The target is a DUF5619 domain-containing protein from a Deltaproteobacteria bacterium. Its site lies near the N-terminus, where an exposed strand leads through a loop into a helix.

Target sequence: MKITVEVRIPDKDISFDEARALAESVASVYSDDPMLLAWYDRQNDRFFPQVTCCDCGDGRPTWEIYADSRGASVKVVDNDGDYVFLFI

Starting 79-residue minibinder: QVVVRAEVKGDTATIRLYIPKNELSAPSKEVIAKLAKLIAYFLKQAKKAGMTRIRIVISALPDNPDPIVDDFRFALKKQ

Backbone model:
């Protein structure tokens, strides 16, 4: 992962759609046409893609391993991991 | 009435954006869009500086703002 951007907005509960829109604006600084490869939503206990990692062995979540293997270059983390978005 | 404070350590830049409390008190689409524009502007500066890890902290503007460590504010005035 070439770039990691952490965004913290204390005292706010932002929705998934708001977090995604913010993350897309961030990714657009580094890429003209960013593609969302994976995401994690702790608030609603959801993630994408629904991949199975049989034993990847590095301790990272399966959605992060997937995105990394597909060439993700920008990671956007909101509010200490309430949302994570991975882009190419 | 936005105050910016920046700190750079190695390949990490921490950018603190202080905005008025009334803008943070109601999470509207307009506030999120404003924040996205502010974040993009300062991310472009961090990208120019070669930072690969950027931490952006949005906070309410305090009644008595602390004047310590204001690298971006200082740099912005010089440009």
């Amino acid at each position: 992962m070439k770039i990691t951007v952490e965004v913290r907005i204390p005292d706010k509960d932002i929705s998934f759609d708001e977090a995604r829109a913010l993350a897309e604006s961030v990714a657009s600084v580094y890429s003209d046409d960013p593609m969302l490869l994976a995401w994690y939503d702790r608030q609603n206990d959801r993630f994408f893609p629904q991949v199975t990692c049989c034993d990847c062995g590095d301790g990272r979540p399966t959605w992060e391993i997937y995105a990394d293997s597909r060439g993700a270059s920008v990671k956007v983390v909101d509010n200490d991991g309430d949302y994570v978005f991975l882009f190419i | 009435q936005v105050v910016v404070r920046a700190e750079v350590k190695g390949d990490t830049a921490t950018i603190r954006l202080y905005i008025p409390k009334n803008e943070l008190s109601a999470p509207s689409k307009e506030v999120i869009a404003k924040l996205a524009k502010l974040i993009a502007y300062f991310l472009k500066q961090a990208k120019k500086a070669g930072m690969t890890r950027i931490r952006i902290v949005i906070s309410a503007l305090p009644d008595n703002p602390d004047p310590i460590v204001d690298d971006f504010r200082f740099a912005l005035k010089k440009q």

All structures and changes in binding described here were computed, and none was confirmed by measurement.

At the start, the binder's third strand paired through backbone hydrogen bonds with the target's Thr4, Glu6 and Arg8. The binder's second helix lay against target Leu22, Val26, Val29 and Tyr30. Each step edited the reference, meaning the best design so far, and was compared with it. Edited positions always belong to the binder.

For step 1, Leu24Glu, Ile32Val, Lys47Glu and Ile58Leu, predicted binding was far lower. No reliable complex emerged, so the new contacts were unknown. Lys47 had hydrogen-bonded to the backbone of target Val29, and glutamate cannot donate to a backbone carbonyl, which may have contributed.

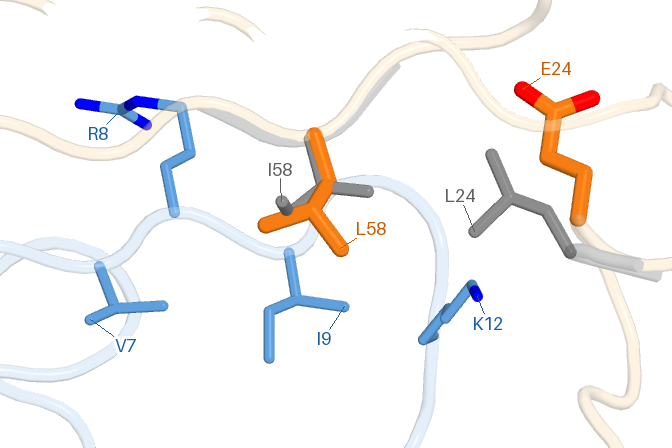
Ile58Leu and Leu24Glu near target Arg8, Ile9 and Lys12, with old side chains gray, new ones orange and target residues blue. Each close-up shows one of several predicted models, with close polar atoms joined by dashes; the discussion ignores those that don't recur across predictions.

Step 2, Leu24Ala, Leu43Lys and Ile58Leu, gave a far worse predicted binder, again without a dependable pose. Leu43, on the second helix, had rested on the target's Val5, Val26 and Val29. Burying a charged lysine among valines was probably costly.

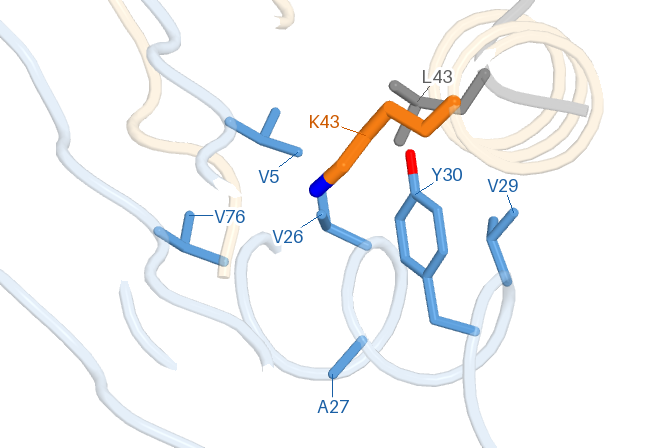
Leu43Lys, laid onto the reference pose, near target Val5, Val26 and Val29.

In step 3, the Met51Leu, Arg55Gln and Ile58Leu variant was set against the reference, and its predicted binding was about the same. A hydrogen bond from Gln55 replaced the salt bridge to target Glu6, so that charge pair seemed dispensable. Leu58 kept the contacts with target Arg8 and Ile9, making it an unlikely cause of the earlier losses. The edits were not retained.

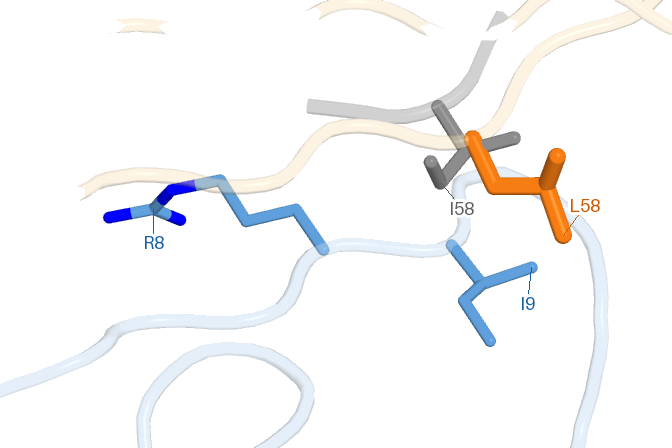
Ile58Leu beside target Arg8 and Ile9.

The verdict on step 4, Leu24Gln, Leu43Ile and Thr52Phe, was reduced predicted binding. Position 24 traded a hydrogen bond with target Lys12 for one with the Pro10 backbone. Ile43 kept the valine contacts and added target Tyr30, while Phe52 reached target Met1. These mostly added contacts did not explain the decline.

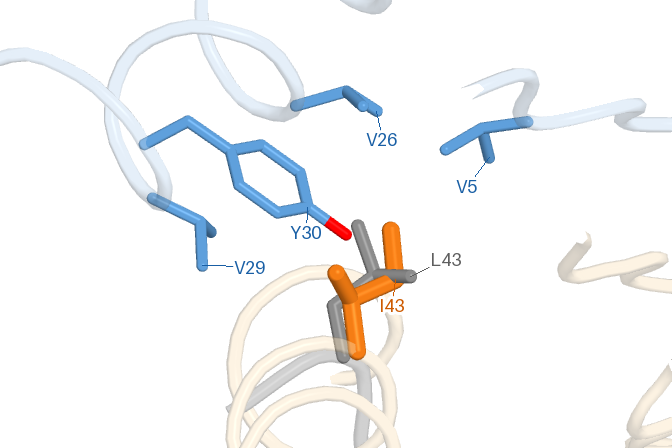
Leu43Ile among target Val5, Val26, Val29 and Tyr30.

Engineered into the reference in step 5, Lys44Asp, Lys47Glu and Ile54Val greatly loosened modelled binding. Asp44 only grazed target Val29, and Glu47 lost the hydrogen bond to its backbone. Val54 stayed paired with the target strand but no longer packed against Val5 there. Shorter side chains and added negative charge near an acidic target could both have mattered.

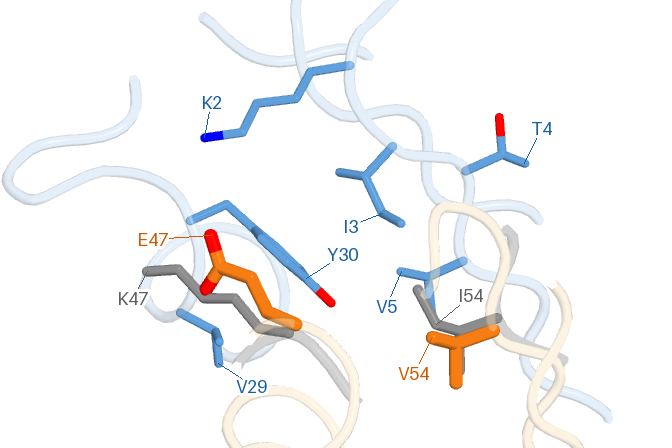
Ile54Val and Lys47Glu near target Val5, Val29 and Tyr30.

Step 6 evaluated Pro27Ala, Ile39Val, Leu43Ile and Arg53Gln. This binder was predicted to bind about as strongly as the reference, which stayed in place. Ala27 and Val39 gave up packing on target Lys12 and Leu22, respectively, while Ile43 exchanged target Val26 for Tyr30. The valine patch apparently accepted another aliphatic side chain of leucine's size.

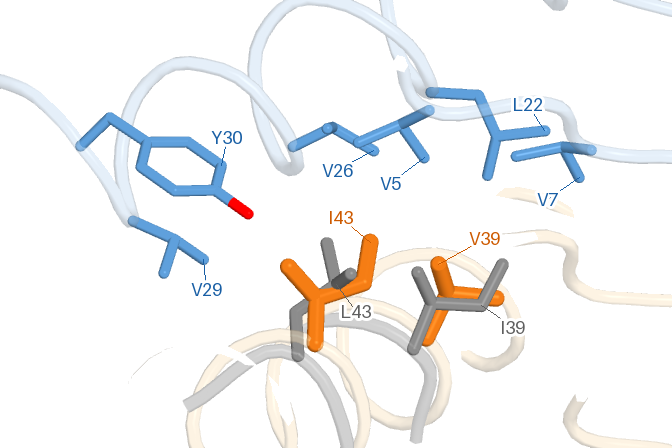
Leu43Ile and Ile39Val near target Leu22, Val26, Val29 and Tyr30.

For step 7, Ile32Trp, Ala36Ile and Val57Leu, predicted binding was higher. All three positions had scarcely reached the target. On the second helix, Trp32 now packed against target Ile9, Lys12, Glu18 and Leu22 and hydrogen-bonded to the Glu18 backbone, while Ile36 covered target Ala21 and Leu22. On the strand, Leu57 lay along target Arg8. Larger side chains plausibly filled unused space, though their separate shares were unknown. This variant became the reference.

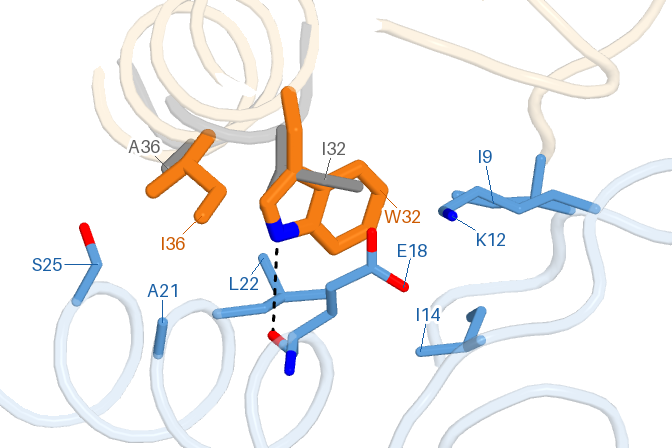
Ile32Trp and Ala36Ile near target Ile9, Lys12, Glu18, Ala21 and Leu22.

Step 8, Leu24Tyr, Lys47Phe, Thr52Gln and Ile56Glu, gave a far worse predicted binder with no trustworthy pose. Ile56 had packed on target Val7 within the paired strands, where a carboxylate would probably be poorly solvated. Phe47 also lacked lysine's side-chain hydrogen-bond donor.

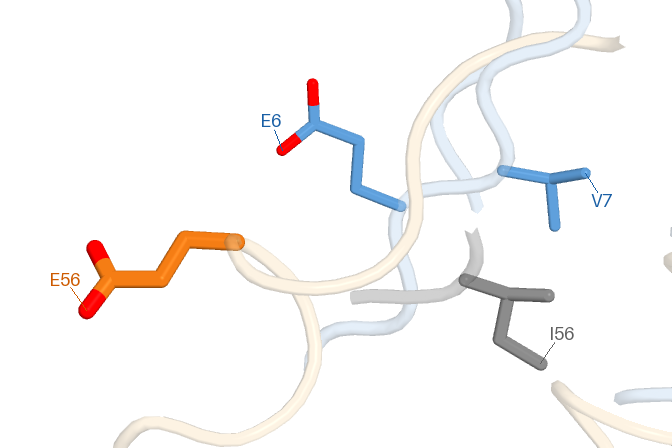
Ile56Glu, laid onto the reference pose, beside target Glu6 and Val7.

In step 9, the Leu24Glu, Ala40Glu, Leu43Phe and Ile54His variant proved far inferior in predicted binding, and its placement was uncertain. Leu43 and Ile54 had both touched target Val5. Rigid rings may have fitted that shared space badly, although the added acids were also suspects.

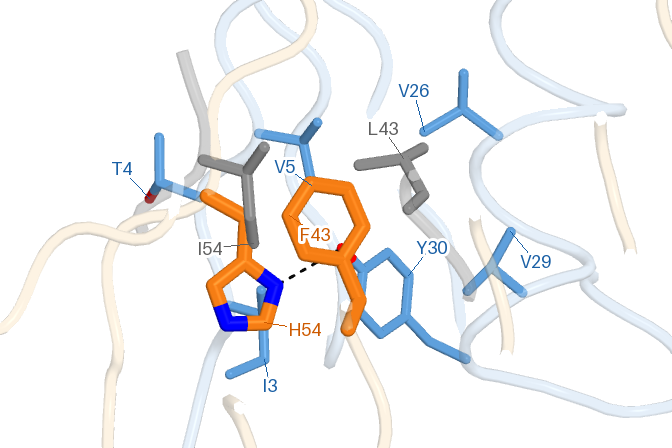
Ile54His and Leu43Phe near target Val5, Val26 and Val29.

The verdict on step 10, Leu43Thr, Ile54Phe, Ile56Leu and Leu57Ala, was sharply reduced computed binding. Phe54 kept its contacts, but Thr43 lost target Val5 and Val26, Leu56 lost target Val7, and Ala57 hardly reached target Arg8. Trp32 also lost its hydrogen bond. Strand pairing survived, suggesting that it needed side-chain packing to support it.

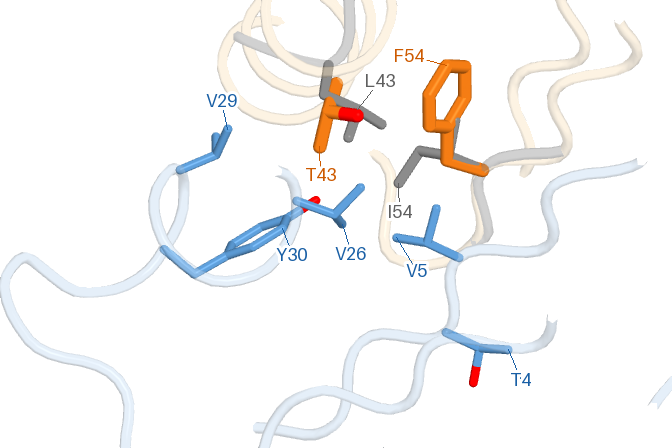
Ile54Phe and Leu43Thr near target Val5, Val26, Val29 and Tyr30.

Introduced in step 11, Leu24Tyr, Lys47Tyr, Ile54Trp and Ile56Tyr severely loosened predicted binding, leaving no credible pose. The isoleucines had fitted against target Val5 and Val7. Large aromatics there might have crowded the strands apart.

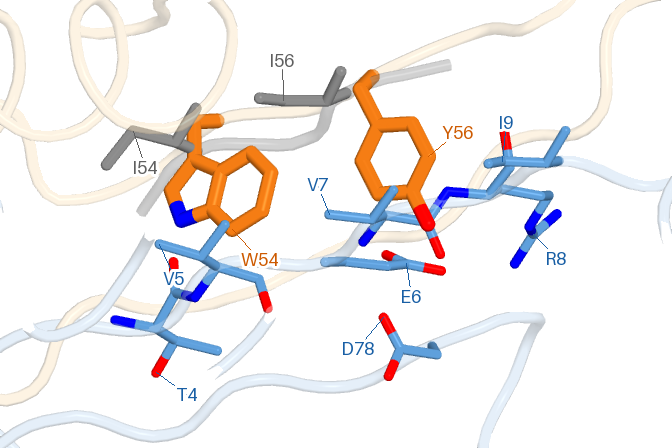
Ile54Trp and Ile56Tyr, laid onto the reference pose, along target Thr4 to Ile9.

Step 12 evaluated Leu24Ala, Met51Lys, Ile56Val and Pro67Ser. This binder was expected to bind about as strongly as the reference and was not adopted. Val56, β-branched like isoleucine, preserved the strand hydrogen bonds and the packing on target Val7. Ala24 lost its packing on target Ile9 and Asp11 with little apparent cost, while positions 51 and 67 remained peripheral.

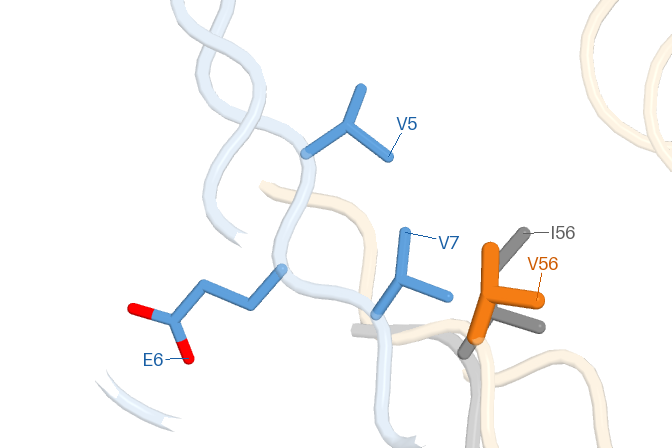
Ile56Val beside target Val5, Glu6 and Val7.

For step 13, Ile36Ala, Lys47Arg and Ile54Glu, predicted binding was far lower. Ala36 surrendered the packing on target Ala21 and Leu22, and Arg47 lost the hydrogen bond to target Val29. Glu54 hydrogen-bonded to target Tyr30 but lost both its strand pairing and its contact with target Val5. One polar contact seemed poor compensation.

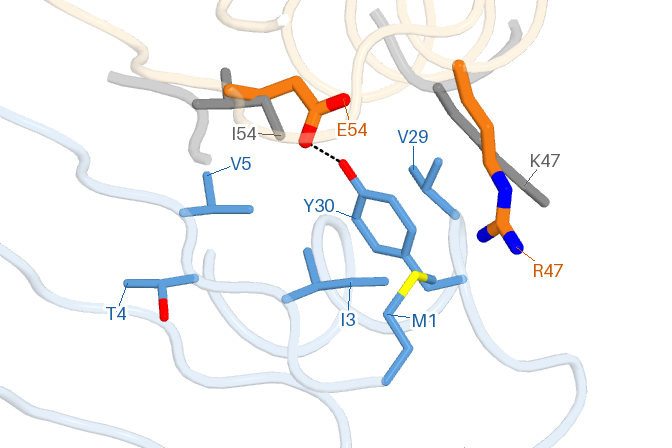
Ile54Glu and Lys47Arg near target Val5, Val29 and Tyr30.

Step 14, Leu24Val, Ser25Arg, Arg55Phe and Ile58Val, gave a better predicted binder. Phe55 packed against target Glu6 in place of the salt bridge, and Val58 kept the contacts with target Arg8 and Ile9. Val24 and Arg25 only brushed the target loop. Phenylalanine and valine both suit strands, which may have helped, but the contacts did not clearly explain the gain. This variant became the reference.

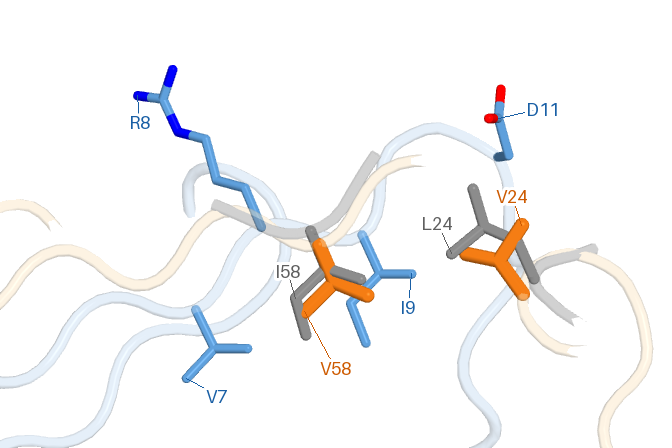
Ile58Val and Leu24Val near target Arg8, Ile9 and Asp11.

In step 15, the Lys9Asp, Trp32Phe, Met51Lys and Phe55Arg variant was inferior in predicted binding. Phe32 still met target Lys12 and Glu18 but lost Ile9, Leu22 and the hydrogen bond, consistent with a smaller ring lacking the indole NH. Arg55 did not recover its salt bridge, and positions 9 and 51 had little or no target contact.

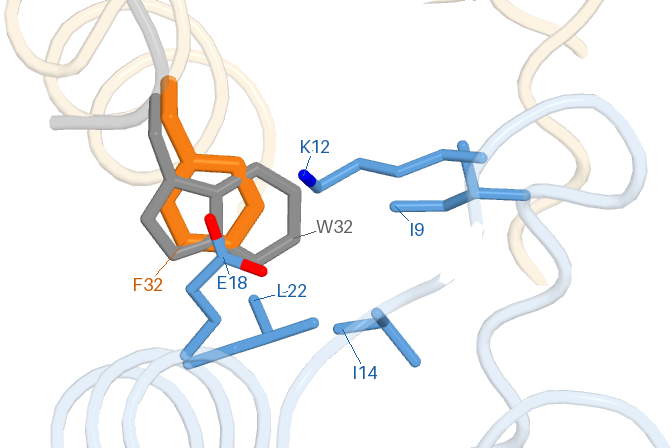
Trp32Phe near target Ile9, Lys12, Glu18 and Leu22.

The verdict on step 16, Lys47Arg, Met51Leu and Arg53Glu, was reduced predicted binding. Arg47 kept lysine's contacts with target Val29 and Tyr30, and the other two positions stayed marginal, so contacts offered no explanation. Glu53 may have been repelled by the target's net negative charge.

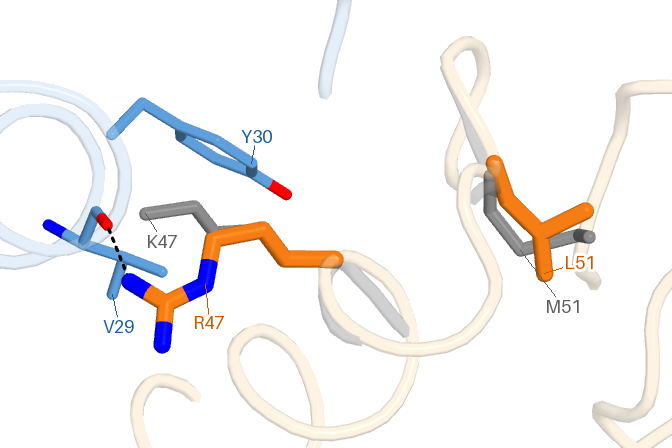
Lys47Arg and Met51Leu, with target Val29 and Tyr30.

Made together in step 17, Arg25Thr, Lys47Tyr and Thr52Asn loosened modelled binding. Thr25 gained packing on target Asp11, and Asn52 kept threonine's contacts. Tyr47 reached target Ile3 but lost the hydrogen bond to Val29. Farther away, Trp32 lost target Glu18 and Ile36 lost target Ala21, hinting that the binder's helix had shifted.

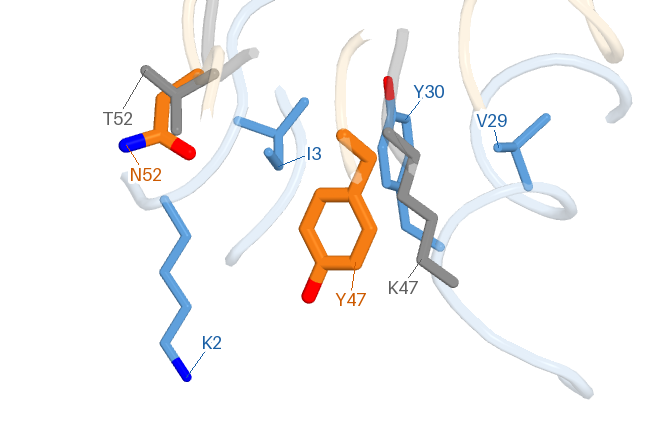
Thr52Asn and Lys47Tyr near target Ile3, Val29 and Tyr30.

The best design overall came from step 14, carrying Leu24Val, Ser25Arg, Ile32Trp, Ala36Ile, Arg55Phe, Val57Leu and Ile58Val. It was predicted to bind far better than the start, with a confidently modelled interface.

Final sequence: QVVVRAEVKGDTATIRLYIPKNEVRAPSKEVWAKLIKLIAYFLKQAKKAGMTRIFILVSALPDNPDPIVDDFRFALKKQ

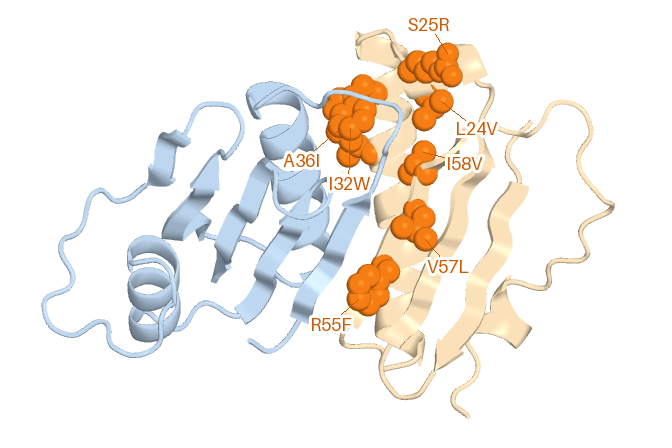
The whole final complex, with the target pale blue, the binder pale orange and side chains that differ from the start as orange spheres.

Since edits always came in groups, preferences at single positions remained inferences. The predictions favored a binder strand paired with target Thr4, Glu6 and Arg8 through positions 52, 54, 56 and 58. Its side chains were compact and aliphatic: isoleucine at 54, isoleucine or valine at 56, and valine, isoleucine or leucine at 58. Phe55 and Leu57 covered target Glu6 and Arg8, and no salt bridge appeared necessary.

On the binder's helix, the predictions favored tryptophan at 32 between the target's loop and helix, isoleucine at 36 over target Ala21 and Leu22, leucine or isoleucine at 43 against the target's valines, and lysine at 47 beside target Val29 and Tyr30. They disfavored polar or bulky aromatic residues at 43, 54 and 56, smaller side chains at 32, 36 and 57, replacement of Lys47, and added acids facing the target.